A tyrosine on a strand of the molybdopterin guanine dinucleotide biosynthesis protein MoaE, from Euryarchaeota, was the landmark of this site, offering a flat ring and a hydroxyl group beside an acidic loop. A 91-residue helical minibinder was modelled against it. All structures and binding outcomes described here were computed, and none was measured in an assay.

Target sequence: MIGDLASENVVLRDPTVDEVIAALPRFEDHYTIEGLVRELKRECGVSRAGAILTFNGIVREWTGTERTDHMDFDDTVDALVESLRREMEAVPGIIGARFYHRKGRLYAGEDITYIALLAEHREEAFAAAIRAIDRLKRELHDVEK

Starting binder: SEEKEEEIQFILGTMKEYAFVLKILYPQFAKEFDELIALLEKMQKGEYSKVEEFSRKFNKFAEESAGVSSYHDQLMRRIGIRLKVLKELLQ

That tyrosine, target Tyr107, initially met Glu7 from the binder's first helix and Arg82 and Val85 from its fourth. The same helices also reached a largely nonpolar target patch that included Pro15, Ala23, Leu24 and Phe27. Every change was made in the binder, and each candidate was compared with the parent sequence, the best design up to that point.

## Candidate 1: positions 77 and 82

Threonine in place of Arg77, with tryptophan in place of Arg82, gave a large predicted loss. Both fourth-helix arginines had combined a salt bridge with a hydrogen bond to the target's backbone: Arg77 with target Asp111 and Gly109, Arg82 with target Glu110 and Arg105. Arg82 had also rested against target Tyr107. The candidate could not be placed reliably, perhaps because neither replacement offered the acidic loop a positive charge.

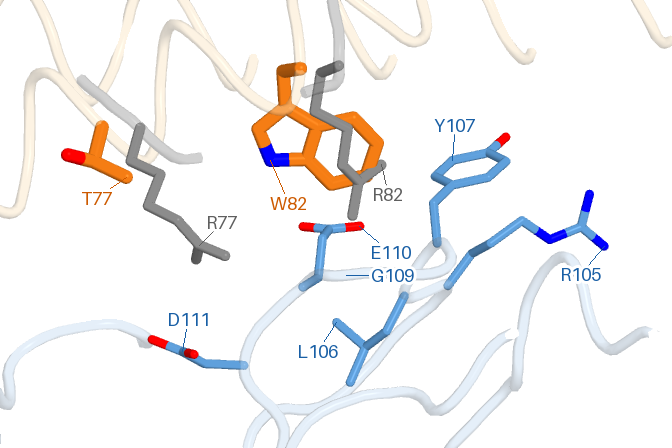
Tryptophan in place of Arg82 and threonine in place of Arg77, overlaid on the parent pose, with old side chains gray, new ones orange and target residues, including Tyr107, Glu110 and Asp111, blue. Dashes in these pictures mark polar contacts in a single prediction; the text follows the consensus of the predictions, so the two can differ.

## Candidate 2: positions 25 and 82

Predicted binding was much weaker with phenylalanine in place of Leu25 and alanine in place of Arg82. Leu25, on the first helix, had touched target Pro15. Alanine could supply none of arginine's polar side-chain bonds, but without a dependable pose or a separate test, the bulkier ring's share of the loss remained unknown.

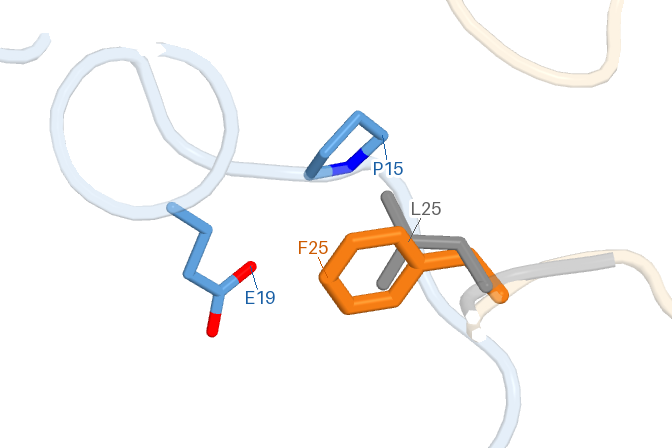
Phenylalanine in place of Leu25, overlaid on the parent pose near target Pro15 and Glu19.

## Candidate 3: positions 25 and 81

Lysine in place of Leu25, together with threonine in place of Ile81, was predicted to destabilize the complex. Ile81 had extended from the fourth helix over target Gly109 and Glu110, much as Leu25 had covered target Pro15. Both changes brought polarity to nonpolar contacts, a plausible cost, although the new arrangement was uncertain.

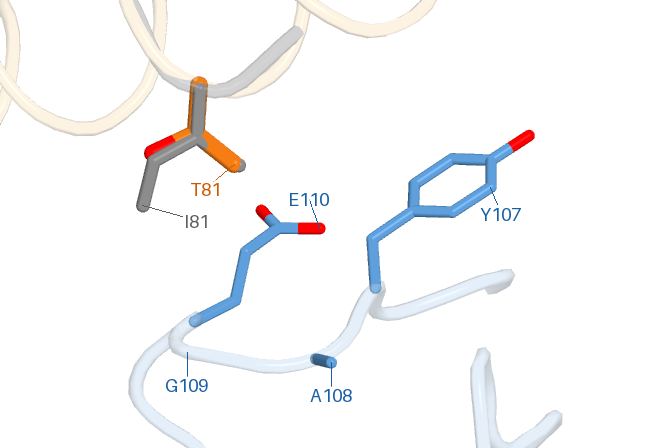
Threonine in place of Ile81, overlaid on the parent pose beside target Tyr107 through Glu110.

## Candidate 4: positions 17 and 82

With aspartate in place of Glu17 and asparagine in place of Arg82, the candidate was far inferior by the score. Glu17, on the first helix, had leaned against target Phe27. No trustworthy pose emerged, but both replacements were shorter, and neutral asparagine could not have kept the salt bridge to target Glu110.

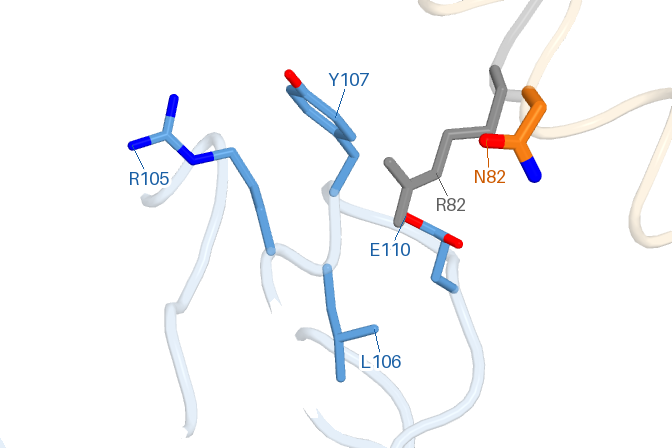
Asparagine in place of Arg82, overlaid on the parent pose near target Arg105, Tyr107 and Glu110.

## Candidate 5: positions 17 and 71

Proline in place of Glu17 and alanine in place of Tyr71 brought a predicted loss. Tyr71, early in the fourth helix, had nestled among target Val20, Phe27, His30 and Thr32, a space that a methyl group could hardly fill. Proline may also have distorted the first helix near target Phe27. The binder's placement was unresolved, and either change could have been responsible.

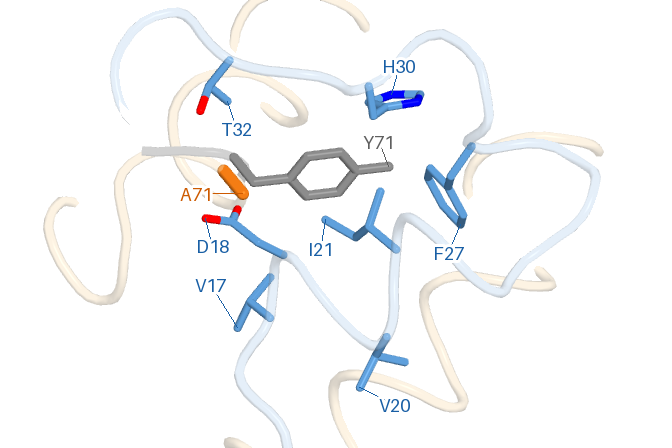
Alanine in place of Tyr71, with target residues including Val20, Phe27, His30 and Thr32.

## Candidate 6: position 82

Glycine in place of Arg82, on its own, made predicted binding weaker. It removed the side chain that had linked target Arg105, Tyr107 and Glu110, and left the pose in doubt. This isolated the arginine's value, though glycine's tendency to loosen helices may have added to the cost of the missing contacts.

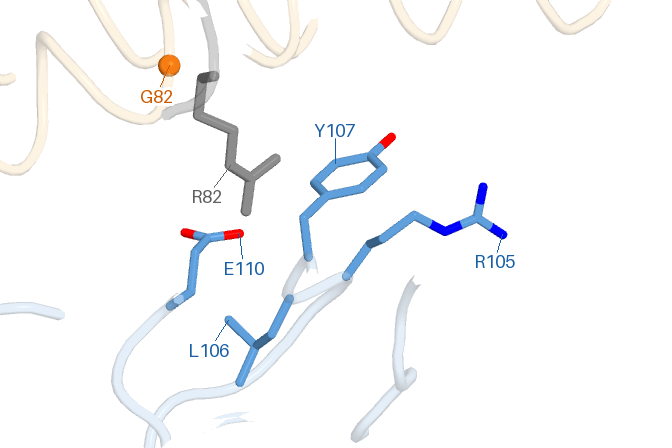
Glycine in place of Arg82, overlaid on the parent pose near target Arg105, Tyr107 and Glu110.

## Candidate 7: position 85

Glutamate in place of Val85 was predicted to destabilize the complex severely. Valine had given target Tyr107 a small nonpolar surface to lie against. The new contacts could not be established, but a carboxylate probably suited neither that ring nor the nearby negative charge of target Glu110.

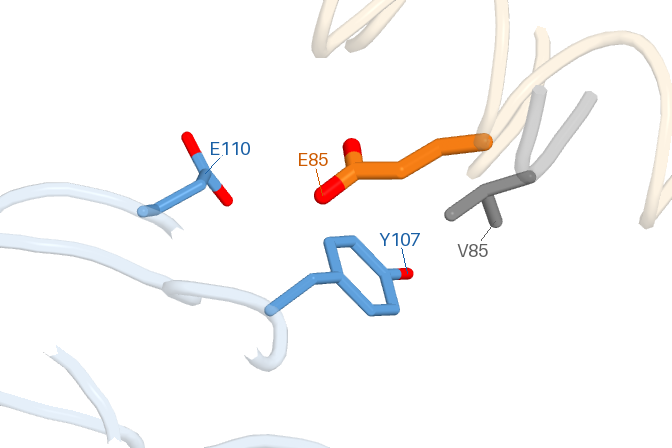
Glutamate in place of Val85, overlaid on the parent pose beside target Tyr107 and Glu110.

## Candidate 8: position 81

Proline in place of Ile81 was inferior by the score. Isoleucine's contact with target Gly109 and Glu110 gave way to an ill-defined pose. Because proline lacks the backbone hydrogen used in helical bonding, it may have bent the segment carrying binder Arg77 and Arg82.

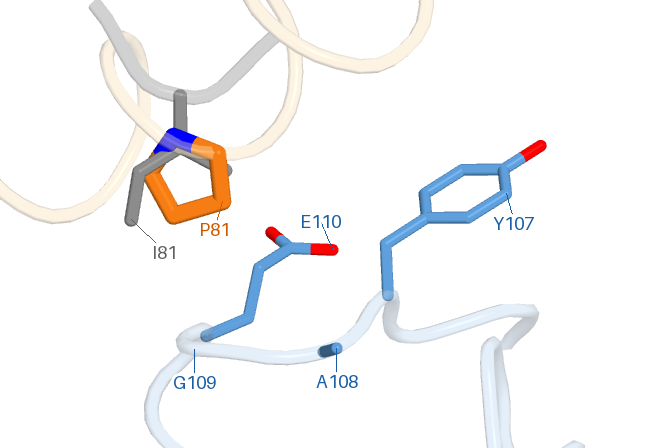
Proline in place of Ile81, beside target Tyr107 through Glu110.

## Candidate 9: positions 14 and 82

Pairing phenylalanine in place of Thr14 with lysine in place of Arg82 produced a large predicted loss. Thr14, on the first helix, had no regular target partner. Lysine kept the charge at position 82 but lacked arginine's flat, branched tip, which can bond to several groups at once. Charge alone may have been insufficient, although the added phenylalanine and an unreliable pose left that unproven.

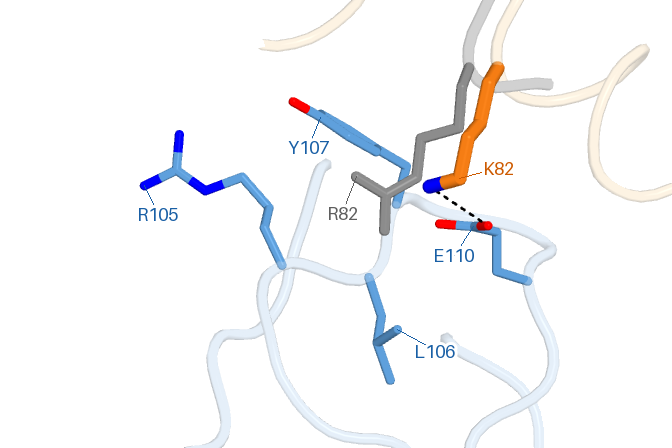
Lysine in place of Arg82, near target Arg105, Tyr107 and Glu110.

## Candidate 10: positions 74 and 85

Tyrosine in place of Gln74 and proline in place of Val85 left predicted binding far weaker. Gln74, on the fourth helix, had touched target Thr32 and hydrogen-bonded to target Tyr114. With no clear pose to inspect, crowding by the new ring and a helix disturbed beside target Tyr107 were both possible causes. The starting binder remained the parent sequence.

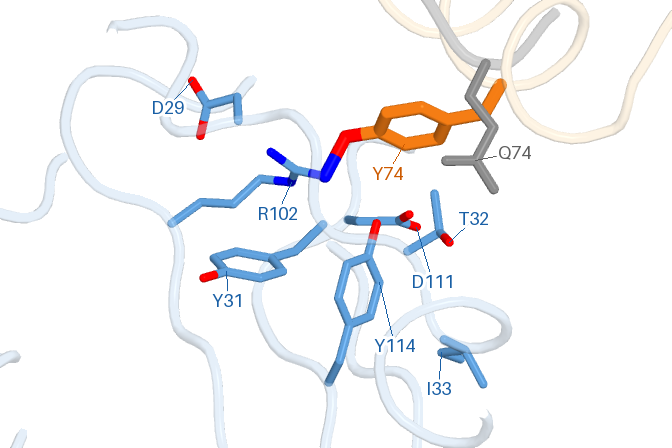
Tyrosine in place of Gln74, among target residues including Tyr31, Thr32 and Tyr114.

## Candidate 11: positions 23 and 43

Proline in place of Lys23, with leucine in place of Met43, was predicted to stabilize the complex. These positions, on the first and second helices, had no lasting target contact before or after. The binder shifted, so that its Tyr71 reached target Ile21 and its Gln74 left target Thr32. An indirect effect through the binder's shape seemed possible, and both changes were carried forward.

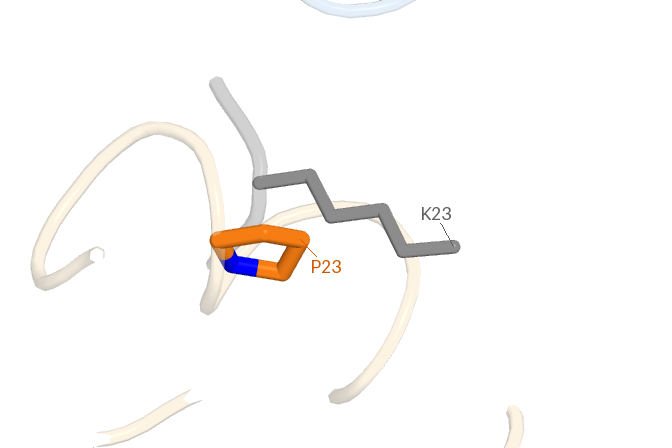
Proline in place of Lys23, with no target residue near enough to draw.

## Candidate 12: positions 10 and 50

Tryptophan in place of Phe10 and alanine in place of Lys50 yielded a predicted gain. Neither position, on the first and third helices respectively, engaged the target consistently in either design, so the contacts did not explain the result. Both changes joined the parent sequence.

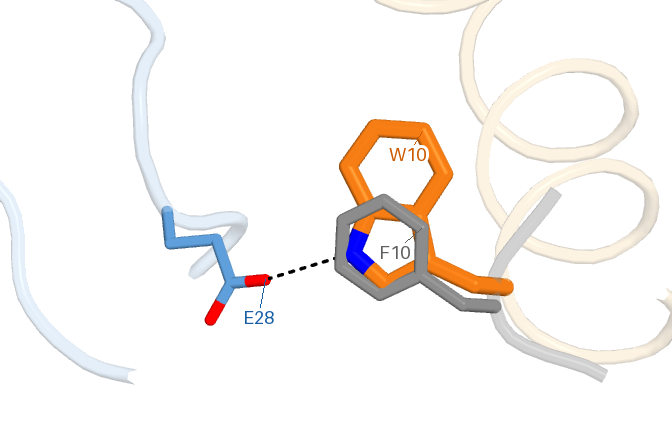
Tryptophan in place of Phe10, shown with target Glu28.

## Candidate 13: positions 20 and 23

With lysine in place of Phe20 and lysine back in place of Pro23, the candidate was superior by the score. Phe20 had by then lost its initial contact with target Ala23, and neither lysine found a steady partner. As the pose moved, binder Glu7 gained a salt bridge to target Arg105, binder Ile11 met target Tyr107, and binder Tyr18 met target Phe27. Binder Glu7, Val21 and Leu25 lost close contacts with target Tyr107, Val20 and Val17, respectively. Removing proline may have let the first helix settle differently, but neither change was tested alone. Both were kept.

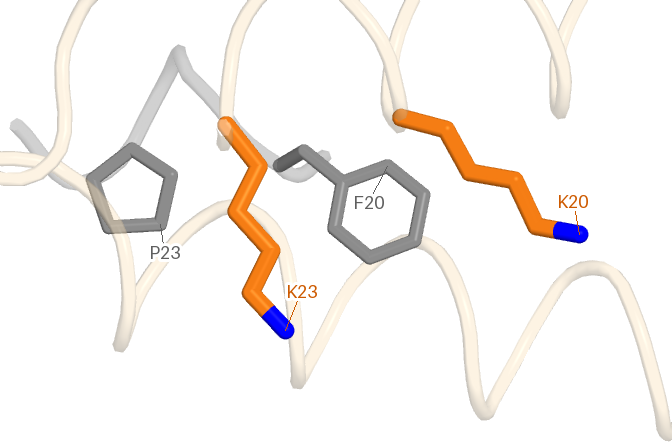
Lysines in place of Phe20 and Pro23, with no target residue close enough to show.

## Candidate 14: position 85

Alanine in place of Val85 made predicted binding stronger. The smaller residue still touched target Tyr107. Binder Ile81 exchanged a contact with that ring for one with target Gly109, binder Arg78 lay against target Asp29, and binder Ser69 gained a hydrogen bond to target Asp14, while binder Tyr18 lost one to target Asp29. Alanine favors helices and stays nonpolar, so it may have allowed a snugger fit without glutamate's charge or proline's kink. It entered the parent sequence.

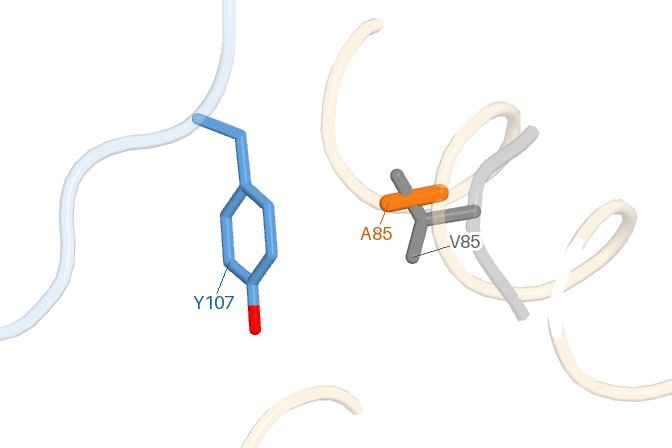
Alanine in place of Val85, beside target Tyr107.

## Candidate 15: positions 64 and 74

Tyrosine in place of Glu64 and leucine in place of Gln74 were together predicted to destabilize the complex greatly. Glu64, on the third helix, had no persistent target contact, whereas Gln74 now hydrogen-bonded to target Tyr114 and the backbone of target Tyr31. Leucine's side chain could form neither bond, a likely contributor, though the pose was indeterminate and the changes came as a pair.

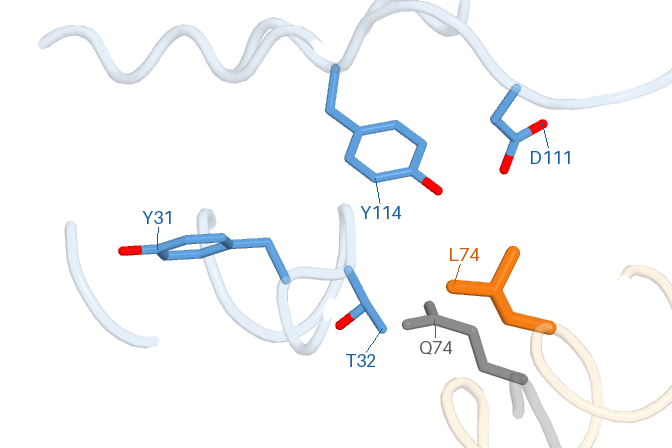
Leucine in place of Gln74, near target Tyr31, Thr32, Asp111 and Tyr114.

## Candidate 16: position 25

Lysine in place of Leu25, this time alone, caused a large predicted loss. Leucine had sat against target Pro15, Glu19 and Ala23. In a shifted pose, lysine touched target Pro15, Val17 and Val20 and hydrogen-bonded to that proline's backbone. Binder Val21 and Tyr71 gained contacts, but binder Glu7, Ile11 and Glu17 lost their links to target Arg105, Tyr107 and Leu24, respectively. The new bond apparently could not repay the disruption along the first helix.

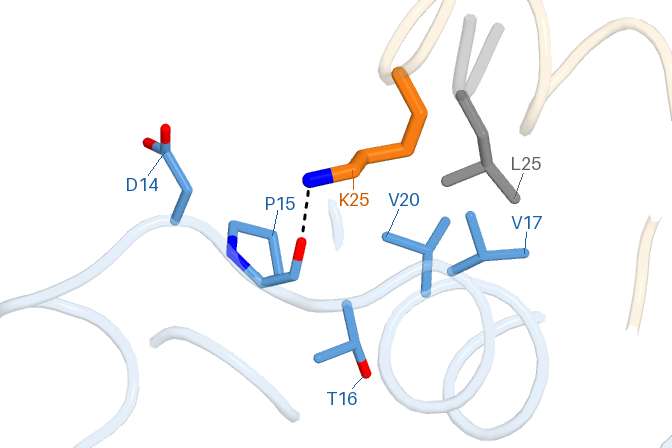
Lysine in place of Leu25, with the parent binder overlaid on the new pose near target Pro15, Val17 and Val20.

## Candidate 17: positions 29 and 74

Leucine in place of Phe29, combined with arginine in place of Gln74, was far inferior by the score. Phe29 lay in a binder loop without a stable target contact. Arginine can donate hydrogen bonds but may have been too long for glutamine's niche between target Tyr31 and Tyr114. No credible pose supported that inference, and the loop change could also have mattered.

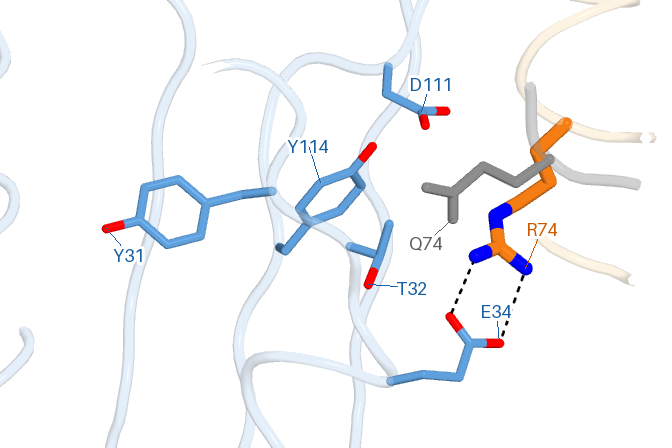
Arginine in place of Gln74, near target Tyr31, Glu34, Asp111 and Tyr114.

## Candidate 18: positions 82 and 88

With leucine in place of Arg82 and valine in place of Glu88, predicted binding was much weaker. Both fourth-helix residues had formed salt bridges, Arg82 with target Glu110 and Glu88 with target Arg67, which nonpolar replacements could not sustain. Any relief from removing a positive charge near target Arg102 was evidently insufficient, and the binder found no well-defined position.

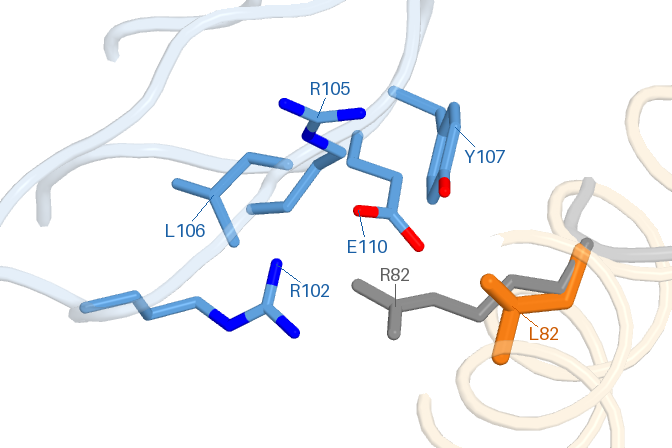
Leucine in place of Arg82, overlaid on the parent pose near target Arg102, Arg105, Tyr107 and Glu110.

## The final design and the target's preferences

Candidate 14 was the best overall, with a confidently modelled interface and much stronger predicted binding than the start. It carried tryptophan in place of Phe10, lysine in place of Phe20, leucine in place of Met43, alanine in place of Lys50 and alanine in place of Val85. Of these, only Ala85 touched the target steadily.

Final binder: SEEKEEEIQWILGTMKEYAKVLKILYPQFAKEFDELIALLEKLQKGEYSAVEEFSRKFNKFAEESAGVSSYHDQLMRRIGIRLKALKELLQ

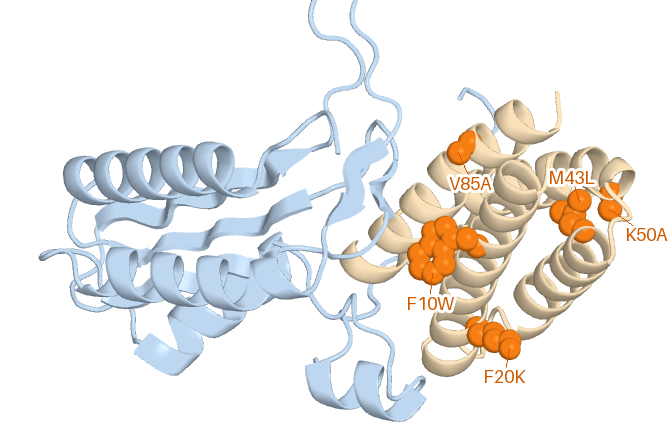
The whole final complex, with the target pale blue, the binder pale orange and side chains that differ from the start as orange spheres.

The predictions favored a fourth helix that presented Arg82 to target Arg105, Tyr107 and Glu110, flanked by nonpolar Ile81 and a small, uncharged residue at position 85, where alanine surpassed valine. On the first helix, they preferred nonpolar Leu25 beside target Pro15. Evidence from paired changes, and therefore less certain, supported keeping aromatic Tyr71, hydrogen-bonding Gln74, and the charged Arg77 and Glu88 opposite target Asp111 and Arg67.

The predictions disfavored replacing Arg82, putting lysine at position 25 or glutamate at position 85, and introducing proline into the fourth helix. They rewarded leaving the polar network intact, trimming one contact with target Tyr107, and adjusting positions outside the interface.